Engineer: The surface this nanobody covers takes in parts of two helices, a strand and the neighboring loops of 2-dehydro-3-deoxy-D-gluconate 5-dehydrogenase from Alphaproteobacteria.

The target sequence is: MTYPAFDLTGKTALVTGGNSGIGLGMAEALARADADICIWGTNEQKNSLASEKLTRHGIKVLALQCDVAVETAVEDAFAKTLDALGQVDAWFCQCRCRRVGQVLR

The starting nanobody is: QVQLVESGGGLVQAGGSLRLSCAASGFTVSDIYSHWYRQAPGKEREWVAAIRPRGGSTHYADSVKGRFTISRDNAKNTVYLQMNSLKPEDTAVYYCNVFENHPYYGGESYWGQGTQVTVSS

Folding the sequences together gives this model.
């Protein structure tokens, strides 16, 4: 047993760059709190491995290939996220460290 | 193939009750995540209730707690939403949703066609 989970049941979190590193760690912490998770990443193999890890927490997991630098890809991925998970309650963007001053839309 | 058929909607007076049903085929409702969502005219779809596979734990949006109850009948492979003390604000199309995880390919979501609930004042 680690920490007691905060109860985020019924909430959906989107984590860009959530297929590895800090993003995956954040996604796992949210999943331990029972949030449903969508991750976006460019590498499908990393997406698949992250999805496997996240589903072990007993929550809904969606993993999408998305290059957040491409506006149309972001629009398409967000539409797919809403269609599959019904809502997005929180966005966690890890691309901020790579793009100083980028504003998420 | 997965099919979801909602039923039980209709017109009801404020303070009344309805029971919605979501009959499922192509999977076992006790093994997957089941939800009810609703969408009122001009509003975004909102989550209403969930029942988890294991243990059958149930969860509700604040707006419906104490009035709505989600349940399932494994023998009939059906998920229910019992709606009591209905208010005009509950007027919406109600959707059944199921979600199946696929560890290496991401999850899949399936939606029913929806059933209209109209609560008159």
């Amino acid at each position: 047993m680690t920490y007691p989970a905060f109860d985020l049941t019924g909430k959906t979190a989107l984590v860009t760059g959530g297929n590895s590193g800090i993003g995956l760690g954040m996604a796992e912490a949210l999943a331990r709190a029972d949030a449903d998770i969508c991750i976006w990443g460019t590498n499908e193999q990393k997406n698949s491995l992250a999805s496997e890890k996240l589903t072990r927490h007993g929550i809904k997991v969606l993993a999408l290939q998305c290059d957040v630098a491409v506006e149309t890809a972001v629009e398409d991925a967000f539409a797919k996220t809403l269609d599959a998970l019904g809502q997005v309650d929180a966005w966690f963007c890890q691309c901020r460290c790579r793009r100083v001053g980028q504003v998420l839309r | 193939q997965v099919q979801l058929v909602e039923s039980g909607g209709g017109l009801v007076q404020a303070g009344g009750s309805l029971r919605l049903s979501c009959a499922a085929s192509g999977f076992t409702v006790s093994d997957i995540y089941s939800h009810w969502y609703r969408q009122a005219p001009g509003k975004e779809r909102e989550w209403v209730a969930a029942i988890r596979p294991r243990g059958g734990s149930t969860h509700y949006a604040d707006s419906v707690k104490g009035r709505f109850t989600i349940s399932r009948d494994n023998a009939k492979n059906t998920v229910y939403l019992q709606m009591n003390s209905l208010k005009p604000e509950d007027t919406a199309v109600y959707y059944c949703n199921v979600f199946e995880n696929h560890p290496y390919y991401g999850g899949e979501s399936y939606w029913g066609q929806g059933t209209q609930v109209t609560v008159s004042s």

How do they meet?

Analyst: Every structure and binding outcome here is a prediction, with no affinity measurement behind it. Numbering is sequential along each chain, not an antibody scheme. The binder's CDR3 runs from the target helix around S51, past V61 on the strand, to the helix around A84. CDR1 faces the target's G58 to K60 loop, while CDR2 and the framework reach nearby loops.

Engineer: Binder H35 hydrogen-bonds to target K60 and rests against it, while binder Y105 has no stable contact. Are H35D and Y105D together likely to harm binding?

Analyst: No, they are predicted to help greatly, and this variant becomes the incumbent, the design to beat. Binder D35 forms a salt bridge with target K60, and binder D105 grazes target S51, which gains a hydrogen bond from the binder's G106 backbone. Pairing the lysine's charge is a plausible cause, but the two replacements are not separated.

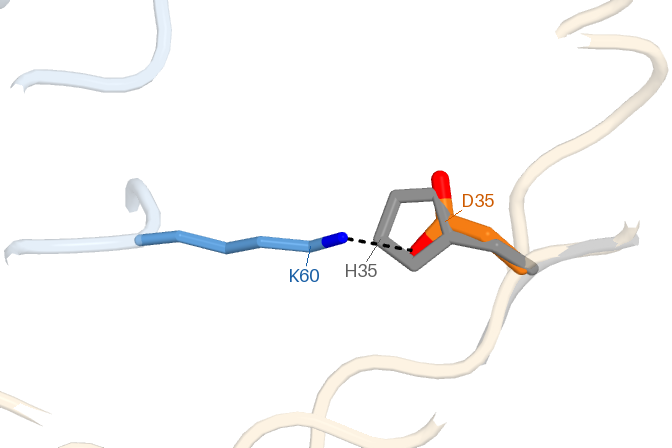
Binder replacement H35D is shown by target K60, with the old side chain gray, the new one orange and the target blue. These views use one predicted model apiece and draw its polar contacts as dashes; the text counts only contacts that most of the models share.

Engineer: Binder D35 holds that salt bridge, and binder Y104 lies against target E52 while its backbone bonds to target S48. Do D35S and Y104T compromise recognition?

Analyst: Yes, predicted recognition suffers. Binder S35 still hydrogen-bonds to the lysine, and T104 keeps the backbone bond, but the charge pair and ring packing are gone. Either loss could outweigh the contacts gained elsewhere.

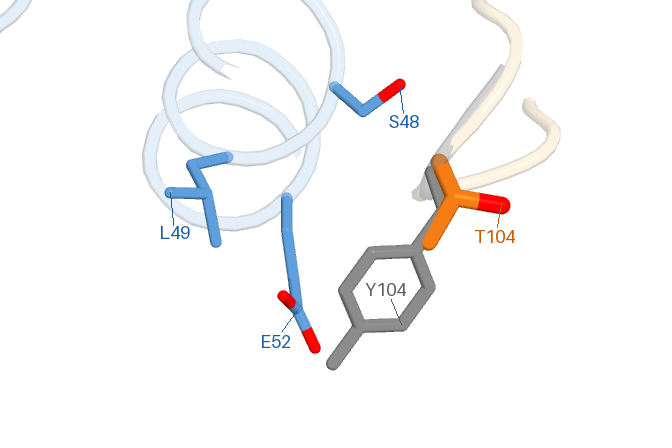
Y104T is shown with target S48, L49 and E52.

Engineer: Binder Y33 covers target G58, I59 and K60, hydrogen-bonding to the first two backbones. Binder P103 bonds through its backbone to target S51 and E52 and leans on the latter. How would you classify the effect of Y33N with P103A?

Analyst: Predicted binding decreases. Binder N33 reaches only target K60, and binder A103 and Y104 both let go of target E52. Asparagine is probably too short to span the loop, and alanine may leave CDR3 less rigid.

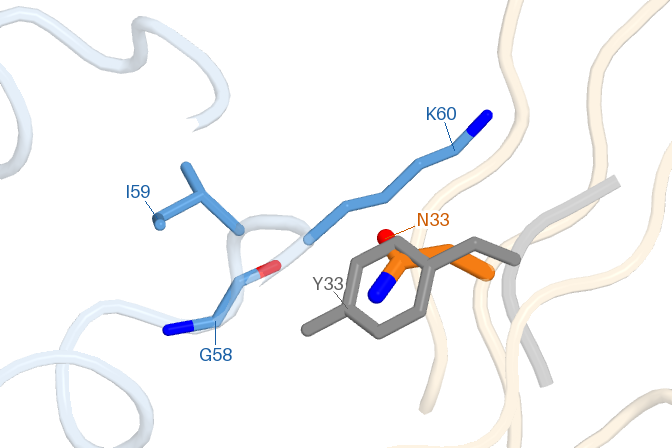
Y33N is shown with target G58, I59 and K60.

Engineer: Binder G106 makes a backbone hydrogen bond to target S51. Is G106T likely to be harmful?

Analyst: No, it is predicted to be beneficial and joins the incumbent. Binder T106 sits against target A63 and hydrogen-bonds to its backbone, while binder D105 takes over the bond to target S51. A compact side chain with both a methyl and a hydroxyl seems to suit this strand.

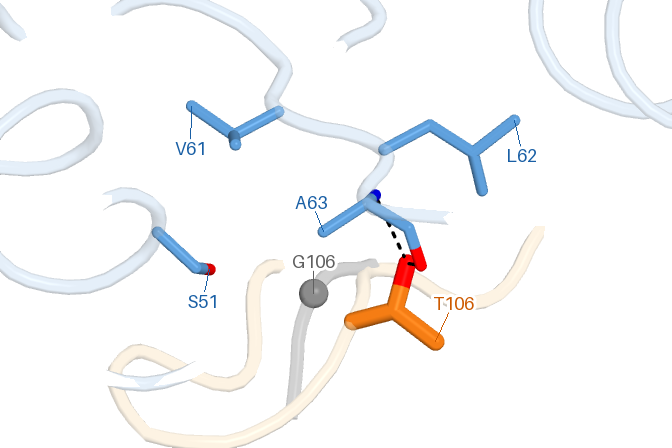
G106T is shown with target S51, V61, L62 and A63.

Engineer: Binder N97 hydrogen-bonds to target K60, and binder T106 now holds target A63. Do N97T and T106W compromise recognition?

Analyst: Yes, severely, in the prediction. Binder T97 loses the lysine, and W106 only brushes target L62 and L64. CDR3 also loses backbone bonds to target S51 and V61, suggesting that the bulky indole displaces the loop, though either replacement may contribute.

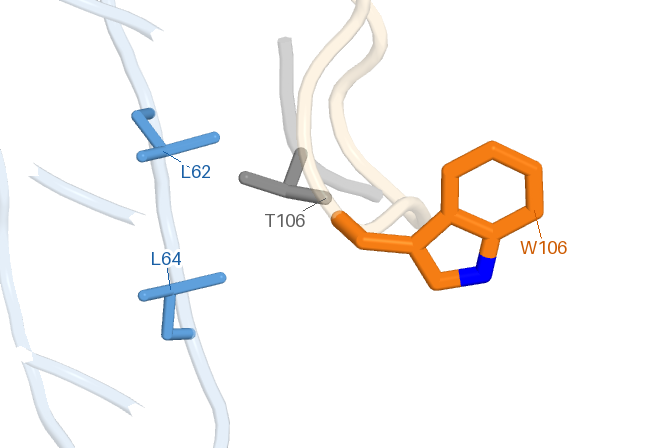
T106W is shown with target L62 and L64, the old binder laid onto the new pose.

Engineer: Binder I32 has no lasting contact, and the incumbent's R52 forms a salt bridge with target D36. With I32A and R52K, is binding increased, decreased or unchanged?

Analyst: Increased, as modelled, and both are carried forward. Binder K52 pairs with target D34 and hydrogen-bonds to the target's G58 backbone. Lysine may fit that spot better than arginine, although binder A32, still out of contact, could help indirectly.

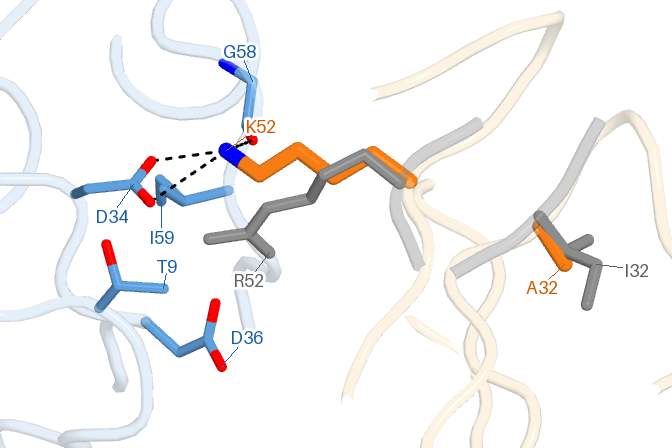
R52K and I32A are shown with target T9, D34, D36, G58 and I59.

Engineer: Binder F99 nestles among target K60, V61, A84 and L85. Is F99E likely to harm binding?

Analyst: Yes, the predicted harm is large. No reliable binding arrangement emerges. The likely trouble is a carboxylate replacing a ring on a largely nonpolar patch, where shedding its water would be costly.

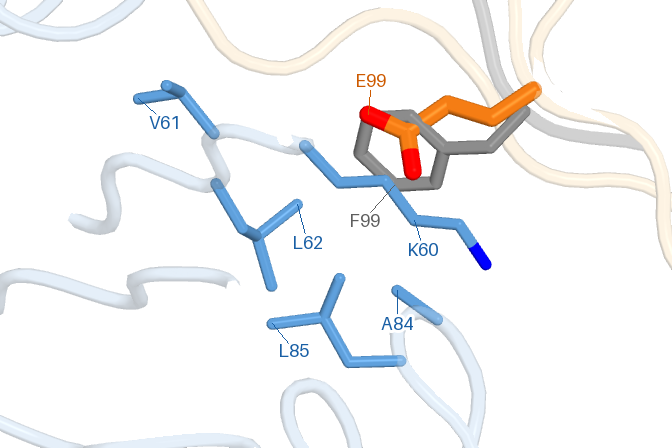
F99E is laid onto the earlier pose, by target K60, V61, L62, A84 and L85.

Engineer: Binder F99 fills that patch, and binder P103 holds target S51 and E52. Do F99Y and P103F compromise recognition?

Analyst: Yes, recognition is predicted to weaken. Binder Y99 keeps the packing and adds a bond to the target's V61 backbone. Binder F103 lies on target E52 and T55, but CDR3's backbone bonds to that helix disappear. This points toward the loss of proline, without clearing the tyrosine.

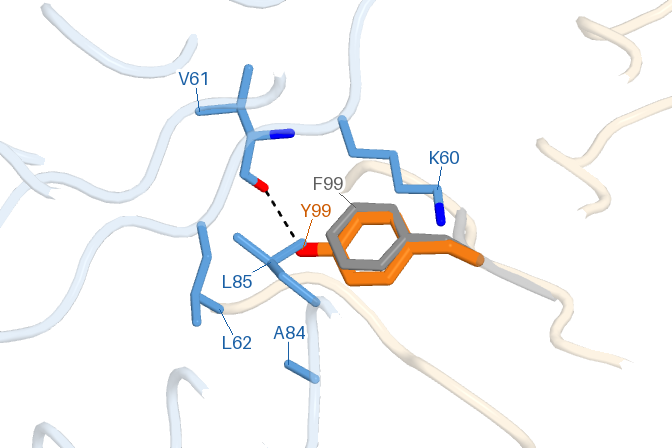
F99Y is shown with target K60, V61, L62, A84 and L85.

Engineer: Binder N101 touches target T55 and bonds to the backbones of target I59 and V61. Binder G107 pairs backbone to backbone with that valine. How do N101Q and G107A classify?

Analyst: Predicted binding is essentially unchanged, so the incumbent stays. Binder Q101 keeps target T55 and V61 but loses I59, binder A107 only skims the strand, and binder T106 releases target A63. Glutamine's added packing on the valine may compensate, but the contacts do not fully explain the tie.

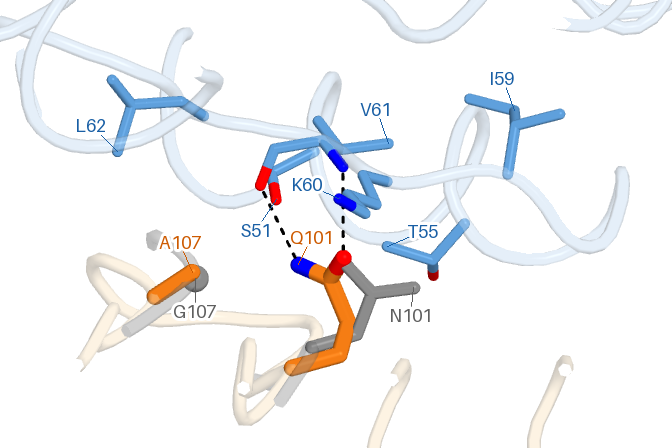
N101Q and G107A are shown with target S51, T55 and I59 through L62.

Engineer: Binder F99 sits between the target's strand and its L85 helix, while binder H102 just grazes target S51. Are F99I and H102S likely to be harmful?

Analyst: Yes, predicted binding falls sharply. The variant has no dependable placement, so no new contacts can be read. Isoleucine may fill the patch poorly, but this pair cannot apportion blame.

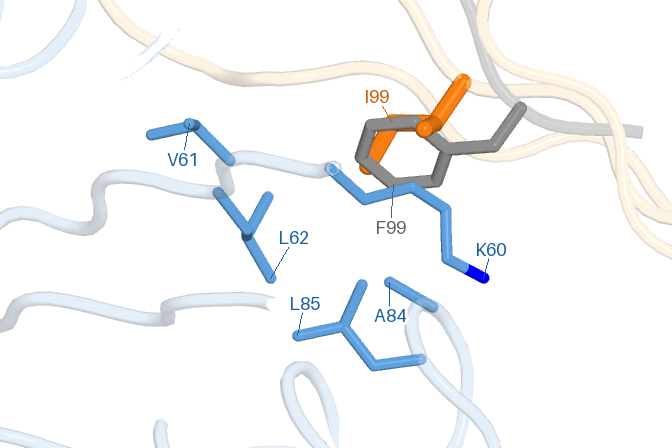
F99I is shown with target K60, V61, L62, A84 and L85.

Engineer: Binder D35 pairs with target K60, and binder Y104 meets target S48 and E52. Do D35L and Y104E compromise recognition?

Analyst: Yes, heavily, according to the prediction. The complex is left uncertain. Leucine cannot pair with the lysine's charge, and glutamate might repel target E52, so both are plausible causes.

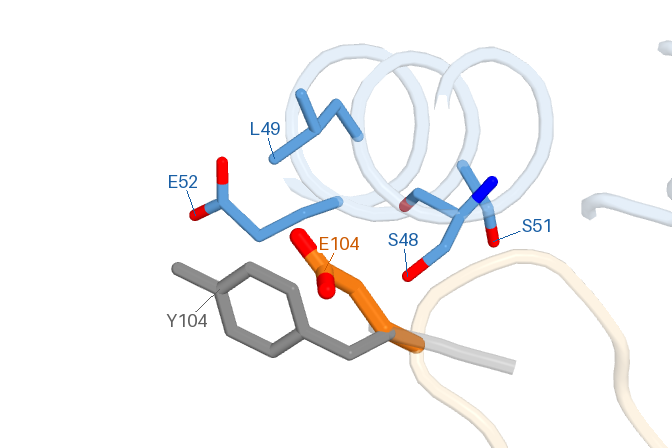
Y104E is laid onto the earlier pose, by target S48, L49, S51 and E52.

Engineer: Binder R54 has no persistent contact, while binder T106 engages target A63. How would you classify R54G with T106Y?

Analyst: Computed binding decreases. Binder G54 stays out of contact, Y106 rests on target L62 instead, and binder G107 loses its bond to target V61. As with tryptophan, a large ring may keep the loop from lying along the strand.

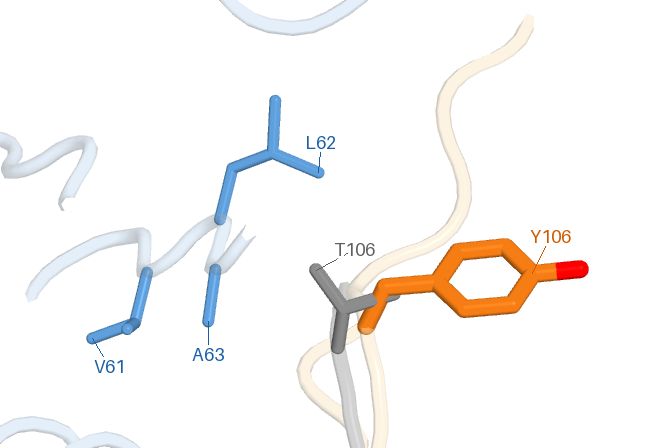
T106Y is shown with target V61, L62 and A63.

Engineer: Binder Y33 spans target G58 to K60, and binder T106 bonds to the target's A63 backbone. Are Y33P and T106D likely to be harmful?

Analyst: Yes, a large loss is expected. Binder P33 touches only target K60, D106 scarcely reaches target A63, and the bonds from binder K52 and G107 to the target backbone vanish. Proline lacks tyrosine's reach and aspartate lacks threonine's hydroxyl, so two anchors probably loosen together.

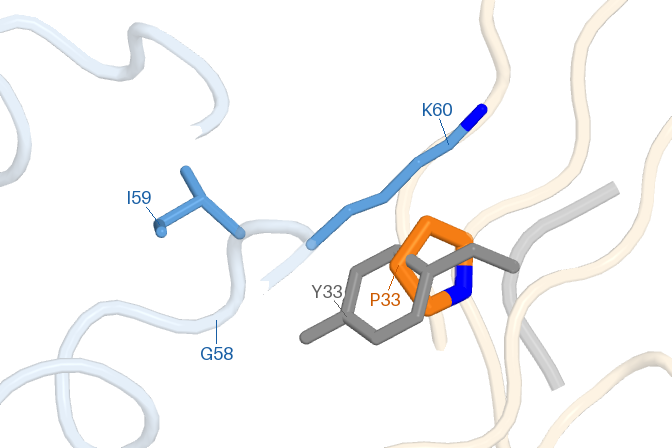
Y33P is shown with target G58, I59 and K60.

Engineer: Binder P103 holds target S51 and E52, while binder S109 touches target A84 and bonds to its backbone. Do P103F and S109E compromise recognition?

Analyst: Yes, predicted recognition is far poorer. There is no trustworthy pose to inspect. Losing proline may reshape CDR3, and glutamate may fit badly where a small hydrogen-bond donor sits, close to target D83.

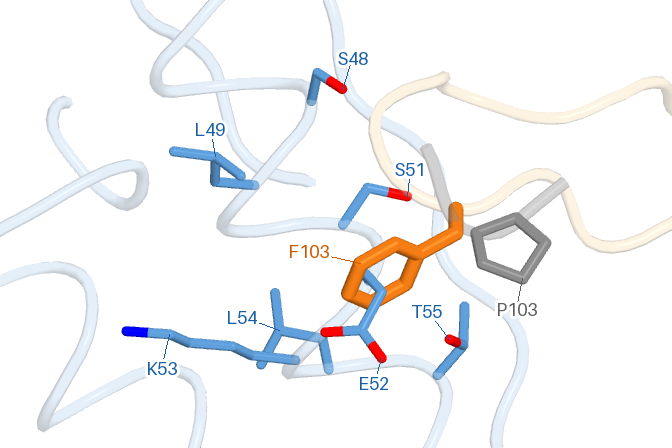
P103F is laid onto the earlier pose, by target S48, L49 and S51 through T55.

Engineer: Binder Y33 lies along the target's G58 to K60 loop, and binder N97 hydrogen-bonds to that lysine. Do Y33D and N97R leave binding increased, decreased or unchanged?

Analyst: Greatly decreased, as modelled. Binder D33 keeps only the lysine contact. Binder R97 gains a bond to the target's A84 backbone but puts positive charge beside target K60, as does binder K52, which leaves target D34. Repulsion and lost loop contacts probably both count.

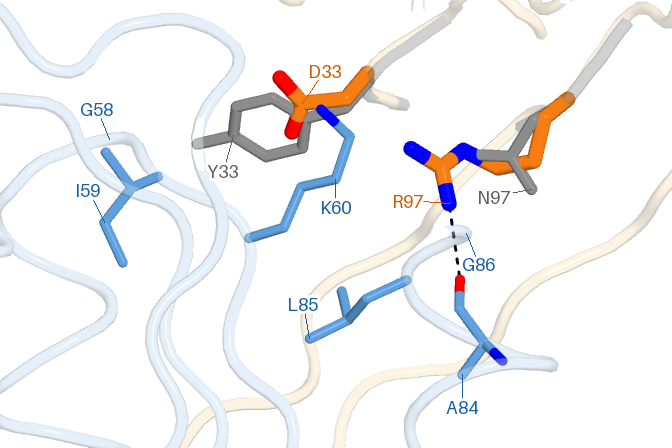
Y33D and N97R are shown with target G58 to K60 and A84 to G86.

Engineer: Binder F99 contacts target K60, V61, A84 and L85. Is F99I alone likely to be harmful?

Analyst: Yes, very harmful in the prediction. Again no convincing complex forms, so this replacement suffices without H102S. Being hydrophobic is apparently not enough, and the patch seems to need a flat ring's shape and reach.

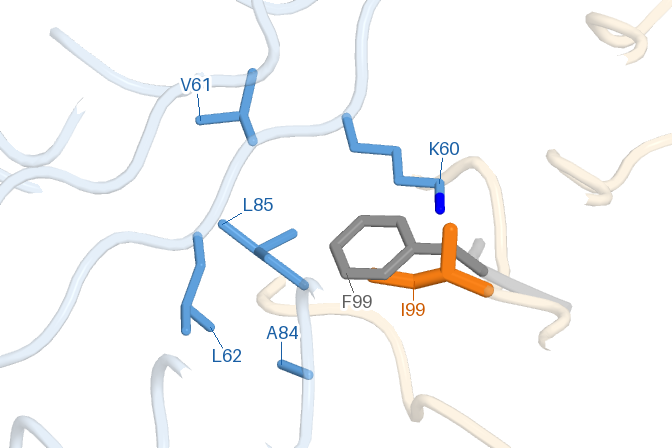
F99I is shown with target K60, V61, L62, A84 and L85.

Engineer: Binder K52 links target D34 and the G58 backbone, and binder H102 lightly touches target S51. Do K52T and H102T compromise recognition?

Analyst: Yes, predicted recognition drops steeply. Neither threonine keeps a stable contact, the binder shifts, and its P103 loses the target helix. Threonine lacks lysine's length and charge, which could explain this, although the CDR3 replacement may also move the loop.

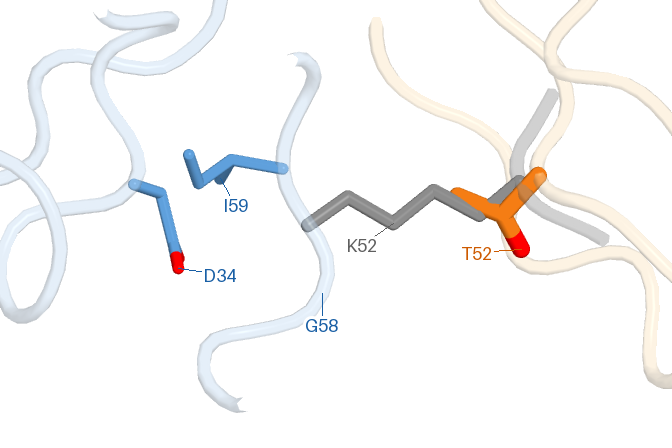
K52T is shown with target D34, G58 and I59.

Engineer: Binder V29, in CDR1, makes no regular contact. How would you classify V29I?

Analyst: Predicted binding is about unchanged, and the incumbent stays. Binder I29 also remains clear of the target, so its extra carbon presumably has nothing there to engage.

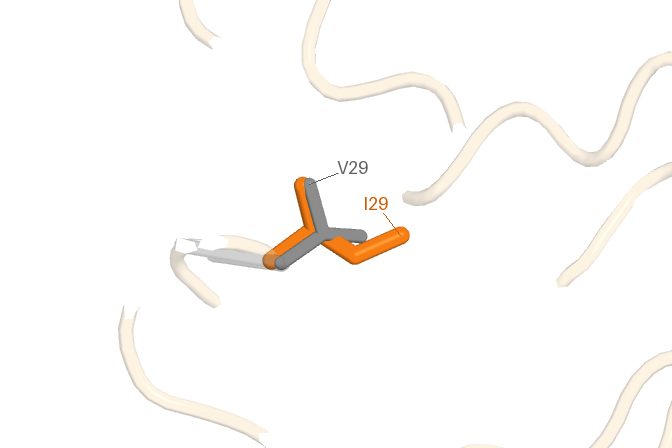
V29I is shown with no target residue near enough to draw.

Engineer: Which design comes out best overall?

Analyst: The one carrying I32A, H35D, R52K, Y105D and G106T. It is predicted to bind far better than the start, with a confidently modelled interface.

Its sequence is: QVQLVESGGGLVQAGGSLRLSCAASGFTVSDAYSDWYRQAPGKEREWVAAIKPRGGSTHYADSVKGRFTISRDNAKNTVYLQMNSLKPEDTAVYYCNVFENHPYDTGESYWGQGTQVTVSS

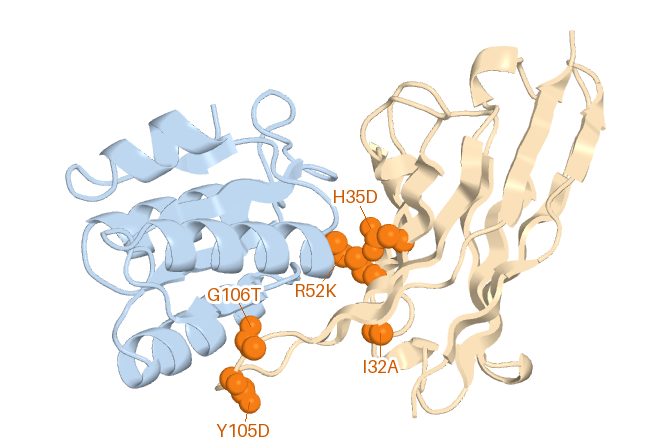
The final complex shows the target in pale blue and the binder in pale orange, with side chains changed from the start as orange spheres.

Engineer: What does this target want from a binder?

Analyst: The predictions favor surrounding target K60 with an acid at binder position 35, a neutral hydrogen-bonding partner at 97 and tyrosine at 33. They favor phenylalanine at binder 99 for the nonpolar patch, lysine at 52 for target D34, proline and tyrosine at 103 and 104 along the helix, and compact threonine at 106 beside the strand. Binder N101 and S109 add bonds to the target backbone, as do the untested framework residues Y37, R45 and W111.

The evidence is firmest for binder F99 and T106, where single replacements isolate the effect; the other preferences rest on pairs. The predictions argue against glutamate or isoleucine at binder 99, large rings or an acid at 106, short side chains at 33 or 52, and added positive charge beside target K60.